Designing a minibinder against an Aha1-like domain

The target is the Activator of Hsp90 ATPase homologue 1/2-like C-terminal domain-containing protein from Alphaproteobacteria.

Target sequence: MADLKLEREFPVEPATLFAWISDGAKLLQWWGPEGMHVPEHDLDFSRLGPWYSVMQNSEGQQYKVSGHVTHVDPPNSVGFTWAWHDDQDQRGAESHVTFSVTATDSGSRLVLDHRELADAEVAANHNQGWTSSLRKLEANCK

Starting binder sequence: SRNLSPAQRRFLRQFRQSLARMIRELRRAIESGKASPEKLERLYRRIVDAYEFMVEYFYKRFPPQ

Structure prediction before any mutation:
């Protein structure tokens, strides 16, 4: 098992950042690595229960991830489970993601923890994907 | 009768709120007369999935002792 952790600072109040990482409409504006879009989803971390997204690249290849929102603690944190689907739409290995928001002197900080990934290579690949997605969040959440 | 912790009360409140929202969405879809059978099935299955998960997760998070 391996974990990853990313941190980013934003020039907005904690409650504003929390809305960007929990509200479905705001999530959709930055969800997925750069160059991907999300043609189908039930993406909302503001409430407990199931969520999913289908990400699609410019070549039309699709990647489905799903889970359940396990906790919602406004304006501080949300947590959700994460598993990729195979070609038969079956969920693979499950991991857990937490978004945490804290105040800083000049705004707020996001901590993204993704735990229980299969190994260090899987963690490195997810780190690359999250880093790309977070660039989109940084471009929107100003 | 049971005395719930603040964390248990928050989870159950959020659980009820989430289910109520999903039930309202299904009801609105039915009342519109415009939702496909496939959409109605998907909305119904989401409610069932949410309920089963939240019951299971509640006992995982707050095991009986």
């Amino acid at each position: 098992m391996a974990d990853l952790k990313l941190e980013r600072e934003f020039p907005v109040e904690p409650a504003t950042l929390f809305a960007w990482i929990s509200d479905g409409a705001k999530l959709l504006q930055w969800w997925g690595p750069e160059g991907m879009h999300v043609p189908e989803h039930d993406l909302d971390f503001s409430r407990l229960g199931p969520w999913y997204s289908v990400m699609q690249n410019s070549e039309g290849q699709q990647y489905k991830v799903s889970g359940h929102v396990t906790h919602v603690d406004p304006p501080n944190s949300v947590g959700f489970t994460w598993a990729w689907h195979d070609d038969q739409d079956q969920r693979g290995a499950e991991s857990h993601v937490t978004f945490s928001v804290t105040a800083t002197d000049s705004g707020s900080r996001l901590v993204l923890d993704h735990r229980e990934l299969a190994d260090a290579e899987v963690a490195a690949n997810h780190n690359q994907g999250w880093t790309s997605s977070l660039r989109k969040l940084e471009a929107n959440c100003k | 009768s049971r005395n719930l912790s603040p964390a248990q009360r928050r989870f159950l409140r959020q659980f009820r709120q989430s289910l109520a929202r999903m039930i309202r969405e299904l009801r609105r879809a039915i009342e519109s007369g415009k939702a496909s059978p496939e959409k109605l099935e998907r909305l119904y299955r989401r409610i069932v999935d949410a309920y089963e998960f939240m019951v299971e997760y509640f006992y995982k998070r707050f095991p009986p002792q």

Nothing here was measured; every structure and outcome is a computed prediction.

Candidate 1. What does Phe53Leu, in the binder's second helix, do to the predicted strength of the complex?

Result: Nothing notable, so the starting design remains the incumbent, the best design so far. Phe53 rests against His68 and Thr70 on a target strand, whereas leucine keeps only His68. The binder also shifts, trading contacts elsewhere, which may offset the loss of the ring.

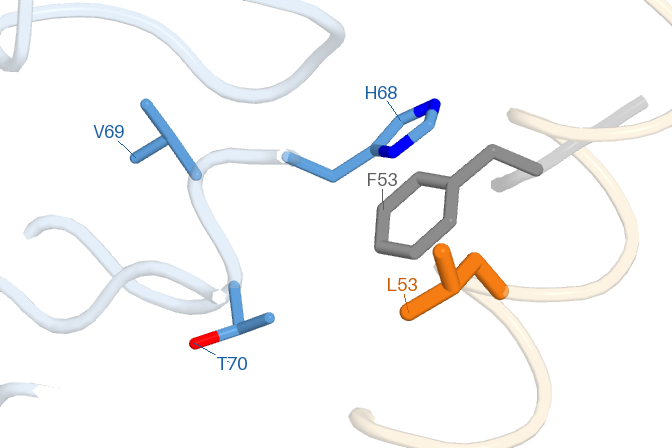
Phe53Leu beside target His68, Val69 and Thr70, with the old side chain gray, the new one orange and target residues blue. Here and below, any dashes link polar atoms that lie close in one sampled model; a bond that most other predictions lack is treated as absent in the text.

Candidate 2. Does Met54Tyr, in the second helix, help predicted binding, hurt it, or prove neutral?

Result: It helps, and this candidate becomes the incumbent. Methionine packs only against target Leu48. Tyrosine keeps that contact, extends to Gly49, His68 and Val69, and hydrogen-bonds to the backbone of Gly49 and Val69. The gain probably comes from pairing a broad ring with a hydroxyl that can reach polar backbone groups in the target's loops.

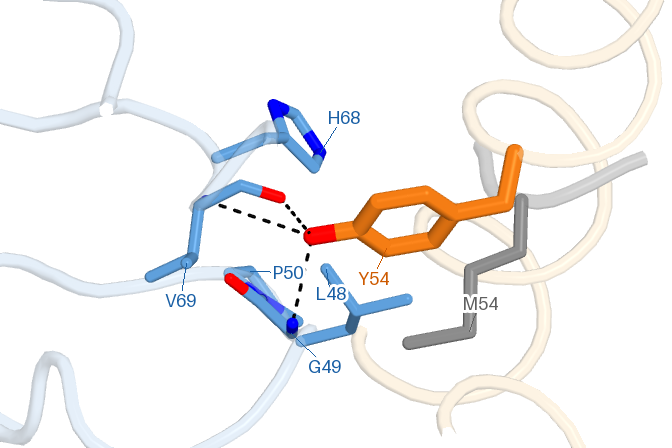
Met54Tyr among target Leu48, Gly49, Pro50, His68 and Val69.

Candidate 3. True or false: with Asp49Ser in its second helix, the binder is predicted to bind less tightly than the incumbent.

Result: False; modelled binding is roughly equal, and Asp49 stays. Aspartate hydrogen-bonds to target His68, which the shorter serine only grazes. That bond seems either to be worth little or to be offset by new contacts, such as binder Phe53 against target Thr81.

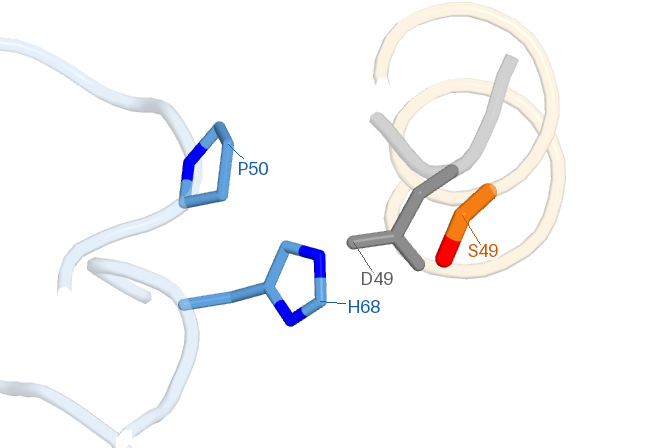
Asp49Ser near target Pro50 and His68.

Candidate 4. What does Ala50Ser, in the second helix, do to the computed strength of the complex?

Result: It strengthens it, and Ser50 joins Tyr54 in the incumbent. Alanine only brushes target Pro50, while serine hydrogen-bonds to target His68, which gives up its bond to binder Asp49. Position 50 may be the better place from which to reach this histidine. Elsewhere, binder Phe53 gains target Thr81, and binder Arg21 exchanges a salt bridge with target Asp44 for contacts with Arg47 and the Leu48 backbone.

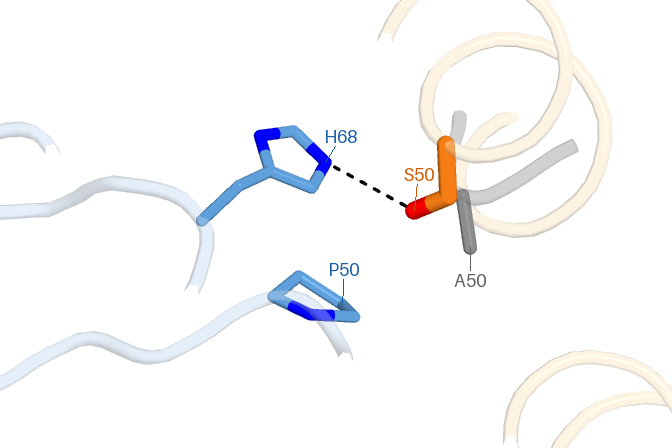
Ala50Ser beside target Pro50 and His68.

Candidate 5. How does Phe15Met, in the binder's first helix, rate for predicted binding: helpful, harmful or neutral?

Result: Neutral, and Phe15 is retained. Either side chain makes only glancing contact with target Leu48, so exchanging one hydrophobic group for another presumably changes little at the interface.

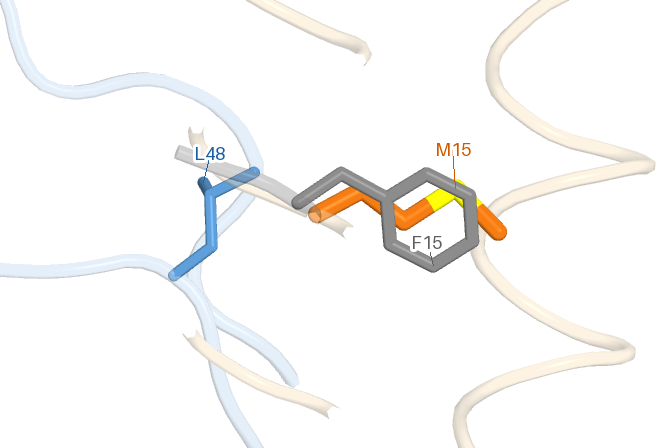
Phe15Met near target Leu48.

Candidate 6. True or false: the Ser50Tyr variant is expected to hold the target less tightly than the incumbent does.

Result: True; predicted binding is weaker, and Ser50 stays. Tyrosine lies against target Leu48 and Gly49 but forfeits the hydrogen bond to His68. In the binder's first helix, Ser18 and Arg21 each lose a contact with target Leu48, and Met22 leaves target Pro50. A large ring here seems to crowd a loop that the binder already engages.

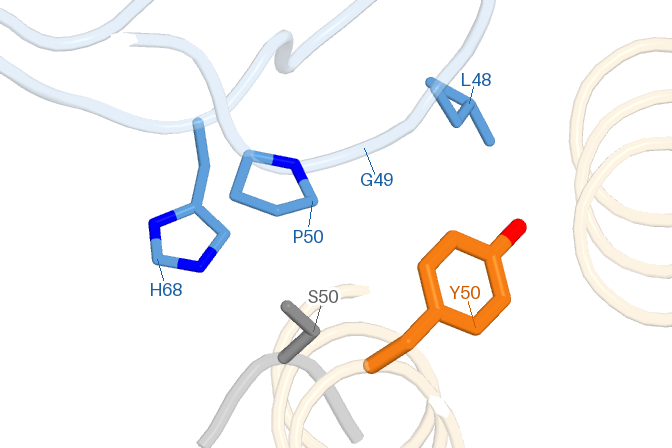
Ser50Tyr with target Leu48, Gly49, Pro50 and His68.

Candidate 7. What effect does Glu52Asn, in the second helix, have on the modelled strength of the complex?

Result: Nothing notable, and the incumbent stands. Neither glutamate nor asparagine makes lasting contact with the target, which is probably why removing the negative charge matters so little.

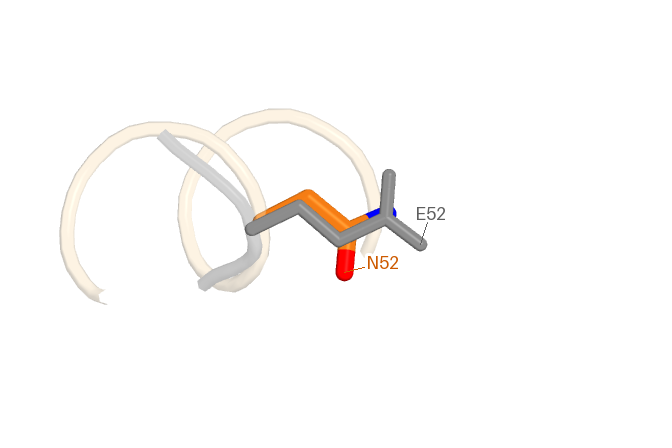
Glu52Asn, with no target residue close enough to be drawn.

Candidate 8. Rate Arg10Lys, in the first helix, for predicted affinity: does it help, hurt or make no difference?

Result: It makes no real difference, so Arg10 remains. Arginine forms a salt bridge with target Asp73, and lysine preserves it. Both are long and positively charged, and either appears able to serve this carboxylate.

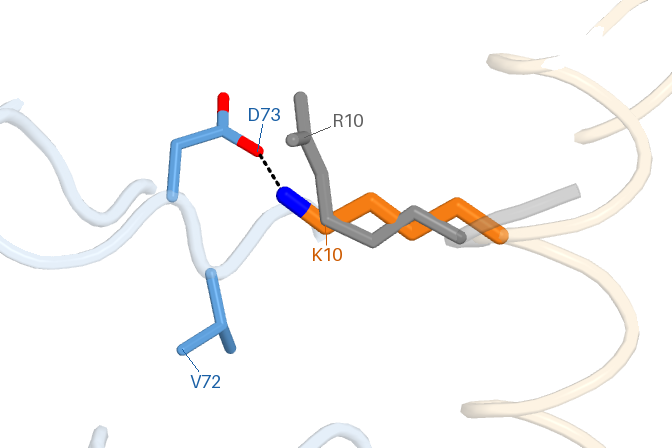
Arg10Lys beside target Val72 and Asp73.

Candidate 9. True or false: Tyr57Gln, in the second helix, gives looser predicted binding than the incumbent.

Result: False; the two are computed to bind about equally, and Tyr57 is kept. The ring sits against target Thr70, while glutamine scarcely reaches it. This particular aromatic contact seems to contribute little.

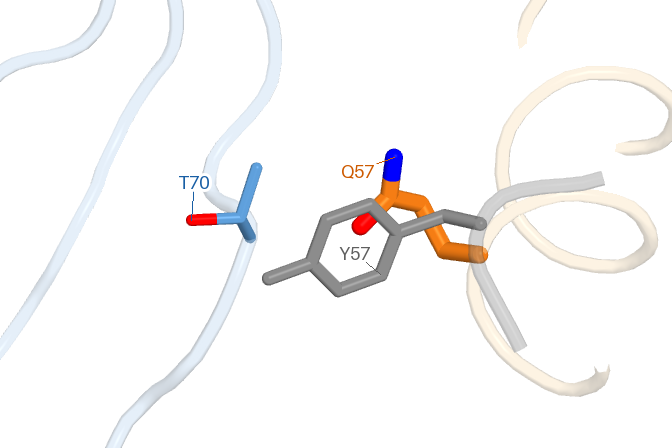
Tyr57Gln next to target Thr70.

Candidate 10. What does Phe11Leu, in the first helix, do to the predicted strength of the complex?

Result: It weakens it, so Phe11 stays. Phenylalanine packs against target Leu48, whereas leucine only skims Leu48 and Thr70. Hydrophobic character alone appears insufficient here, and the reach and flat face of the ring may be what close the gap to the target loop.

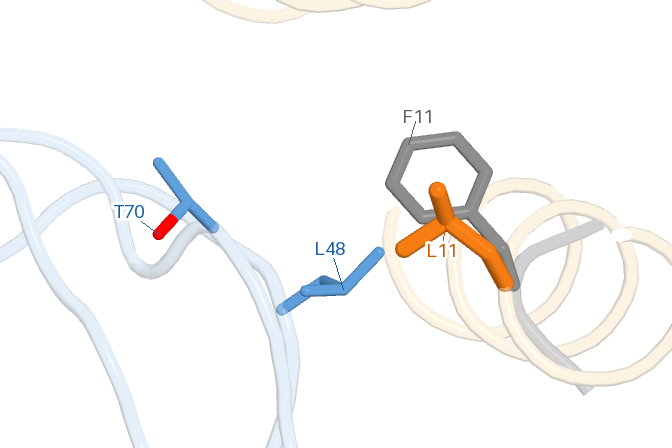
Phe11Leu near target Leu48 and Thr70.

Candidate 11. Is Tyr54Gly helpful, harmful or neutral for modelled binding?

Result: Harmful by a large margin, and the incumbent keeps Tyr54. With no side chain, glycine loses the packing against target Leu48, Gly49, His68 and Val69, along with the hydrogen bonds to the target backbone. Binder Met22 also moves from target Pro50 to Arg47. The missing tyrosine contacts are the likeliest cause, although glycine's tendency to destabilize helices could add to the cost.

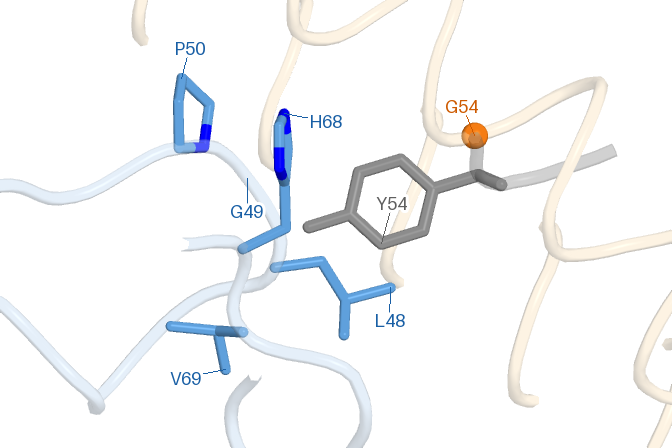
Tyr54Gly among target Leu48, Gly49, Pro50, His68 and Val69.

Candidate 12. True or false: Arg21Asp, in the first helix, lowers predicted affinity relative to the incumbent.

Result: False; expected affinity is much the same, and Arg21 remains. Arginine hydrogen-bonds to the backbone of target Leu48 and lies against target Arg47, bringing like charges together. Aspartate has no persistent contact. Relief of the repulsion may balance the lost interactions, or none of them may matter much.

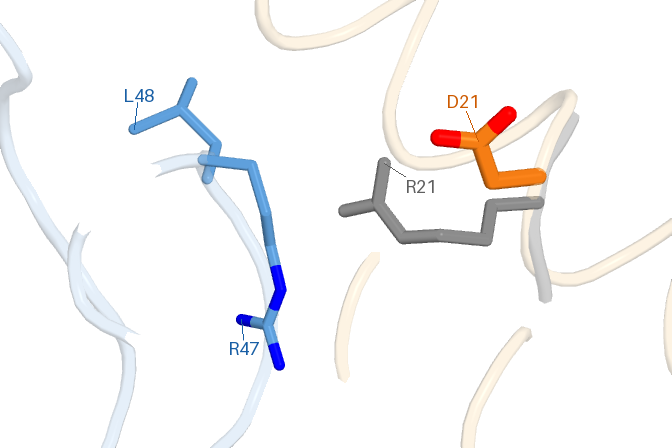
Arg21Asp near target Arg47 and Leu48.

Candidate 13. How does Phe11Asn change the computed strength of the complex?

Result: It weakens it greatly, and the substitution is dropped. Asparagine gains a hydrogen bond to the backbone of target Thr70 but abandons the packing against Leu48. Other contacts go too, including binder Met22 with target Pro50 and binder Ser50 with target His68. Together with Phe11Leu, this suggests that a smaller side chain is costly here and a small polar one costlier still.

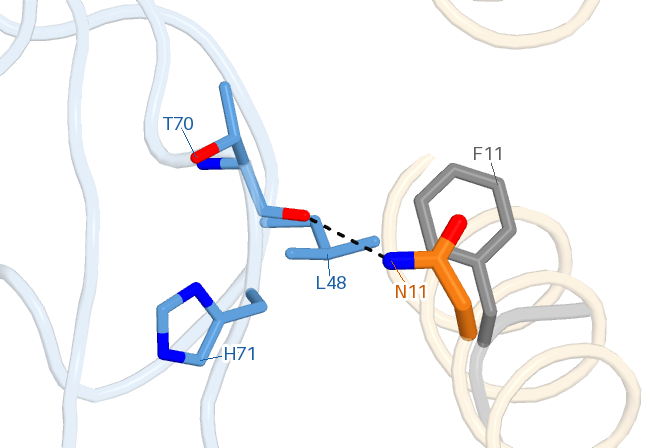
Phe11Asn with target Leu48, Thr70 and His71.

Candidate 14. Does Arg61Leu, late in the second helix, help predicted binding, hurt it, or leave it level?

Result: It leaves it level, and the incumbent is unchanged. Arginine only brushes target Thr70 and His71, and leucine has no stable contact, so there is apparently little to lose.

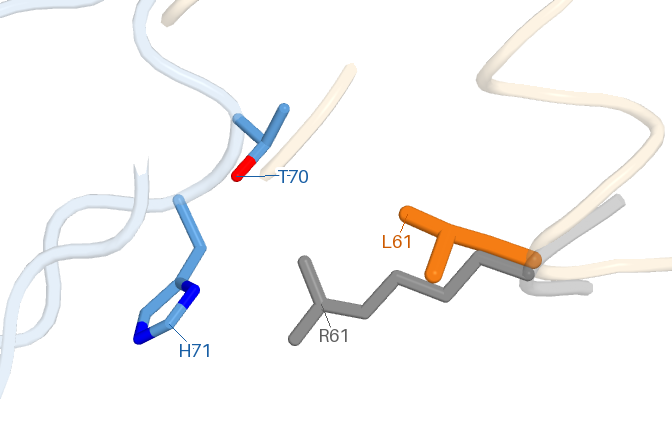
Arg61Leu near target Thr70 and His71.

Candidate 15. True or false: the Phe15Leu variant is modelled to bind less tightly than the incumbent.

Result: False; predicted binding is comparable, and Phe15 stays. Leucine grazes target Leu48, just as phenylalanine and methionine do. The same exchange is costly at binder position 11, probably because the ring there packs properly against Leu48.

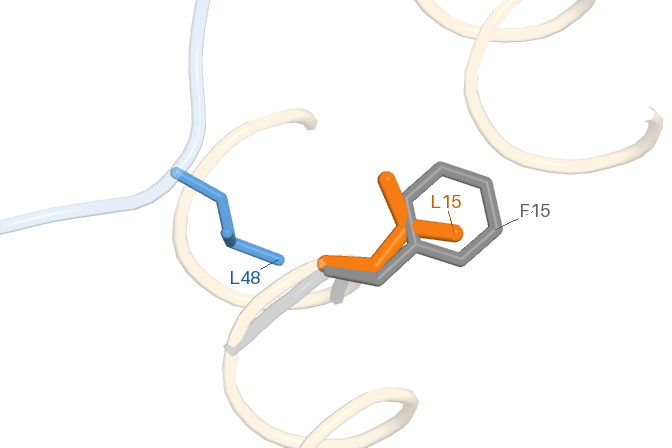
Phe15Leu beside target Leu48.

Candidate 16. What does Tyr54Leu do to the expected strength of the complex?

Result: It weakens it sharply, and Tyr54 is retained. Tyrosine's packing and backbone hydrogen bonds give way to a faint contact with target Val69. Leucine is hydrophobic and favors helices, so this loss suggests that position 54 depends on tyrosine's particular shape and chemistry, beyond any effect on helix stability.

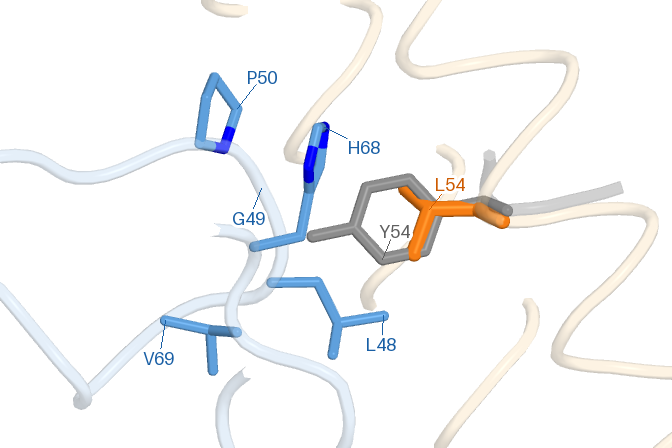
Tyr54Leu among target Leu48, Gly49, Pro50, His68 and Val69.

Candidate 17. How does Arg61Gly rate for computed affinity: helpful, harmful or neutral?

Result: Neutral, so Arg61 stays. Glycine gives up the light contact with target Thr70 and His71, while binder Arg10 adds packing against target Asp73. As with Arg61Leu, the arginine appears dispensable, and extra flexibility may be tolerable so near the chain's end.

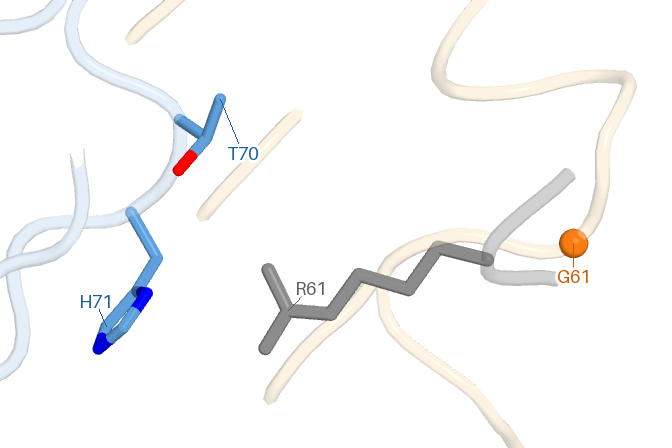
Arg61Gly near target Thr70 and His71.

Candidate 18. True or false: Arg10Tyr is predicted to loosen binding compared with the incumbent.

Result: False; modelled binding is about equal, and Arg10 is kept. The salt bridge with target Asp73 is replaced by a hydrogen bond to the backbone of target Val72. A positive charge therefore seems optional here, at least when another polar contact takes its place.

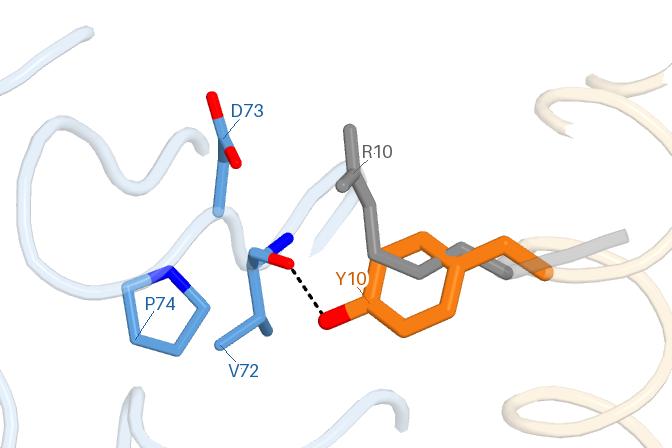
Arg10Tyr beside target Val72, Asp73 and Pro74.

The best design overall carries Met54Tyr + Ala50Ser. It is predicted to bind far better than the starting design, and its interface is modelled with confidence.

Final binder sequence: SRNLSPAQRRFLRQFRQSLARMIRELRRAIESGKASPEKLERLYRRIVDSYEFYVEYFYKRFPPQ

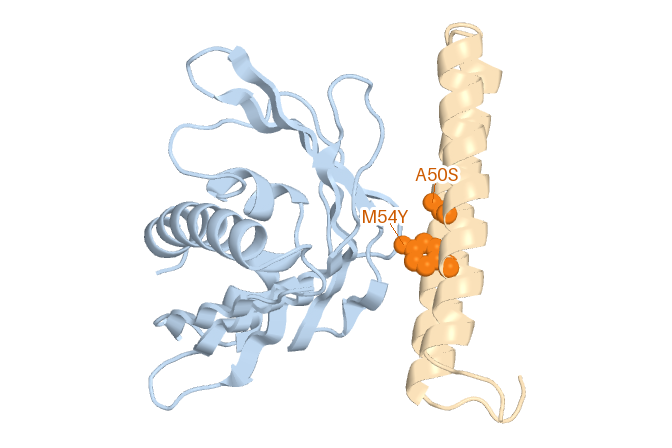
The whole final complex, with the target pale blue, the binder pale orange and the side chains changed by Met54Tyr + Ala50Ser as orange spheres.

The predictions favor a binder that covers the target's Leu48 to Pro50 segment and the neighboring His68 to Thr70 stretch, with binder positions 54, 11 and 50 carrying the interface. At 54 they favor tyrosine, which spans both segments and bonds to the backbone of target Gly49 and Val69, although no candidate separates the value of its ring from that of its hydroxyl. At 11 they favor a large hydrophobic ring, phenylalanine, against target Leu48. At 50 they favor a small hydrogen-bonding side chain, serine, directed at target His68.

The predicted choices to avoid are glycine or an aliphatic side chain at 54, a smaller or polar one at 11, and a bulky ring at 50. Binder positions 10, 15, 21, 49, 52, 53, 57 and 61 each tolerate the single substitutions tried without a predicted gain, so they look like the places with the most freedom.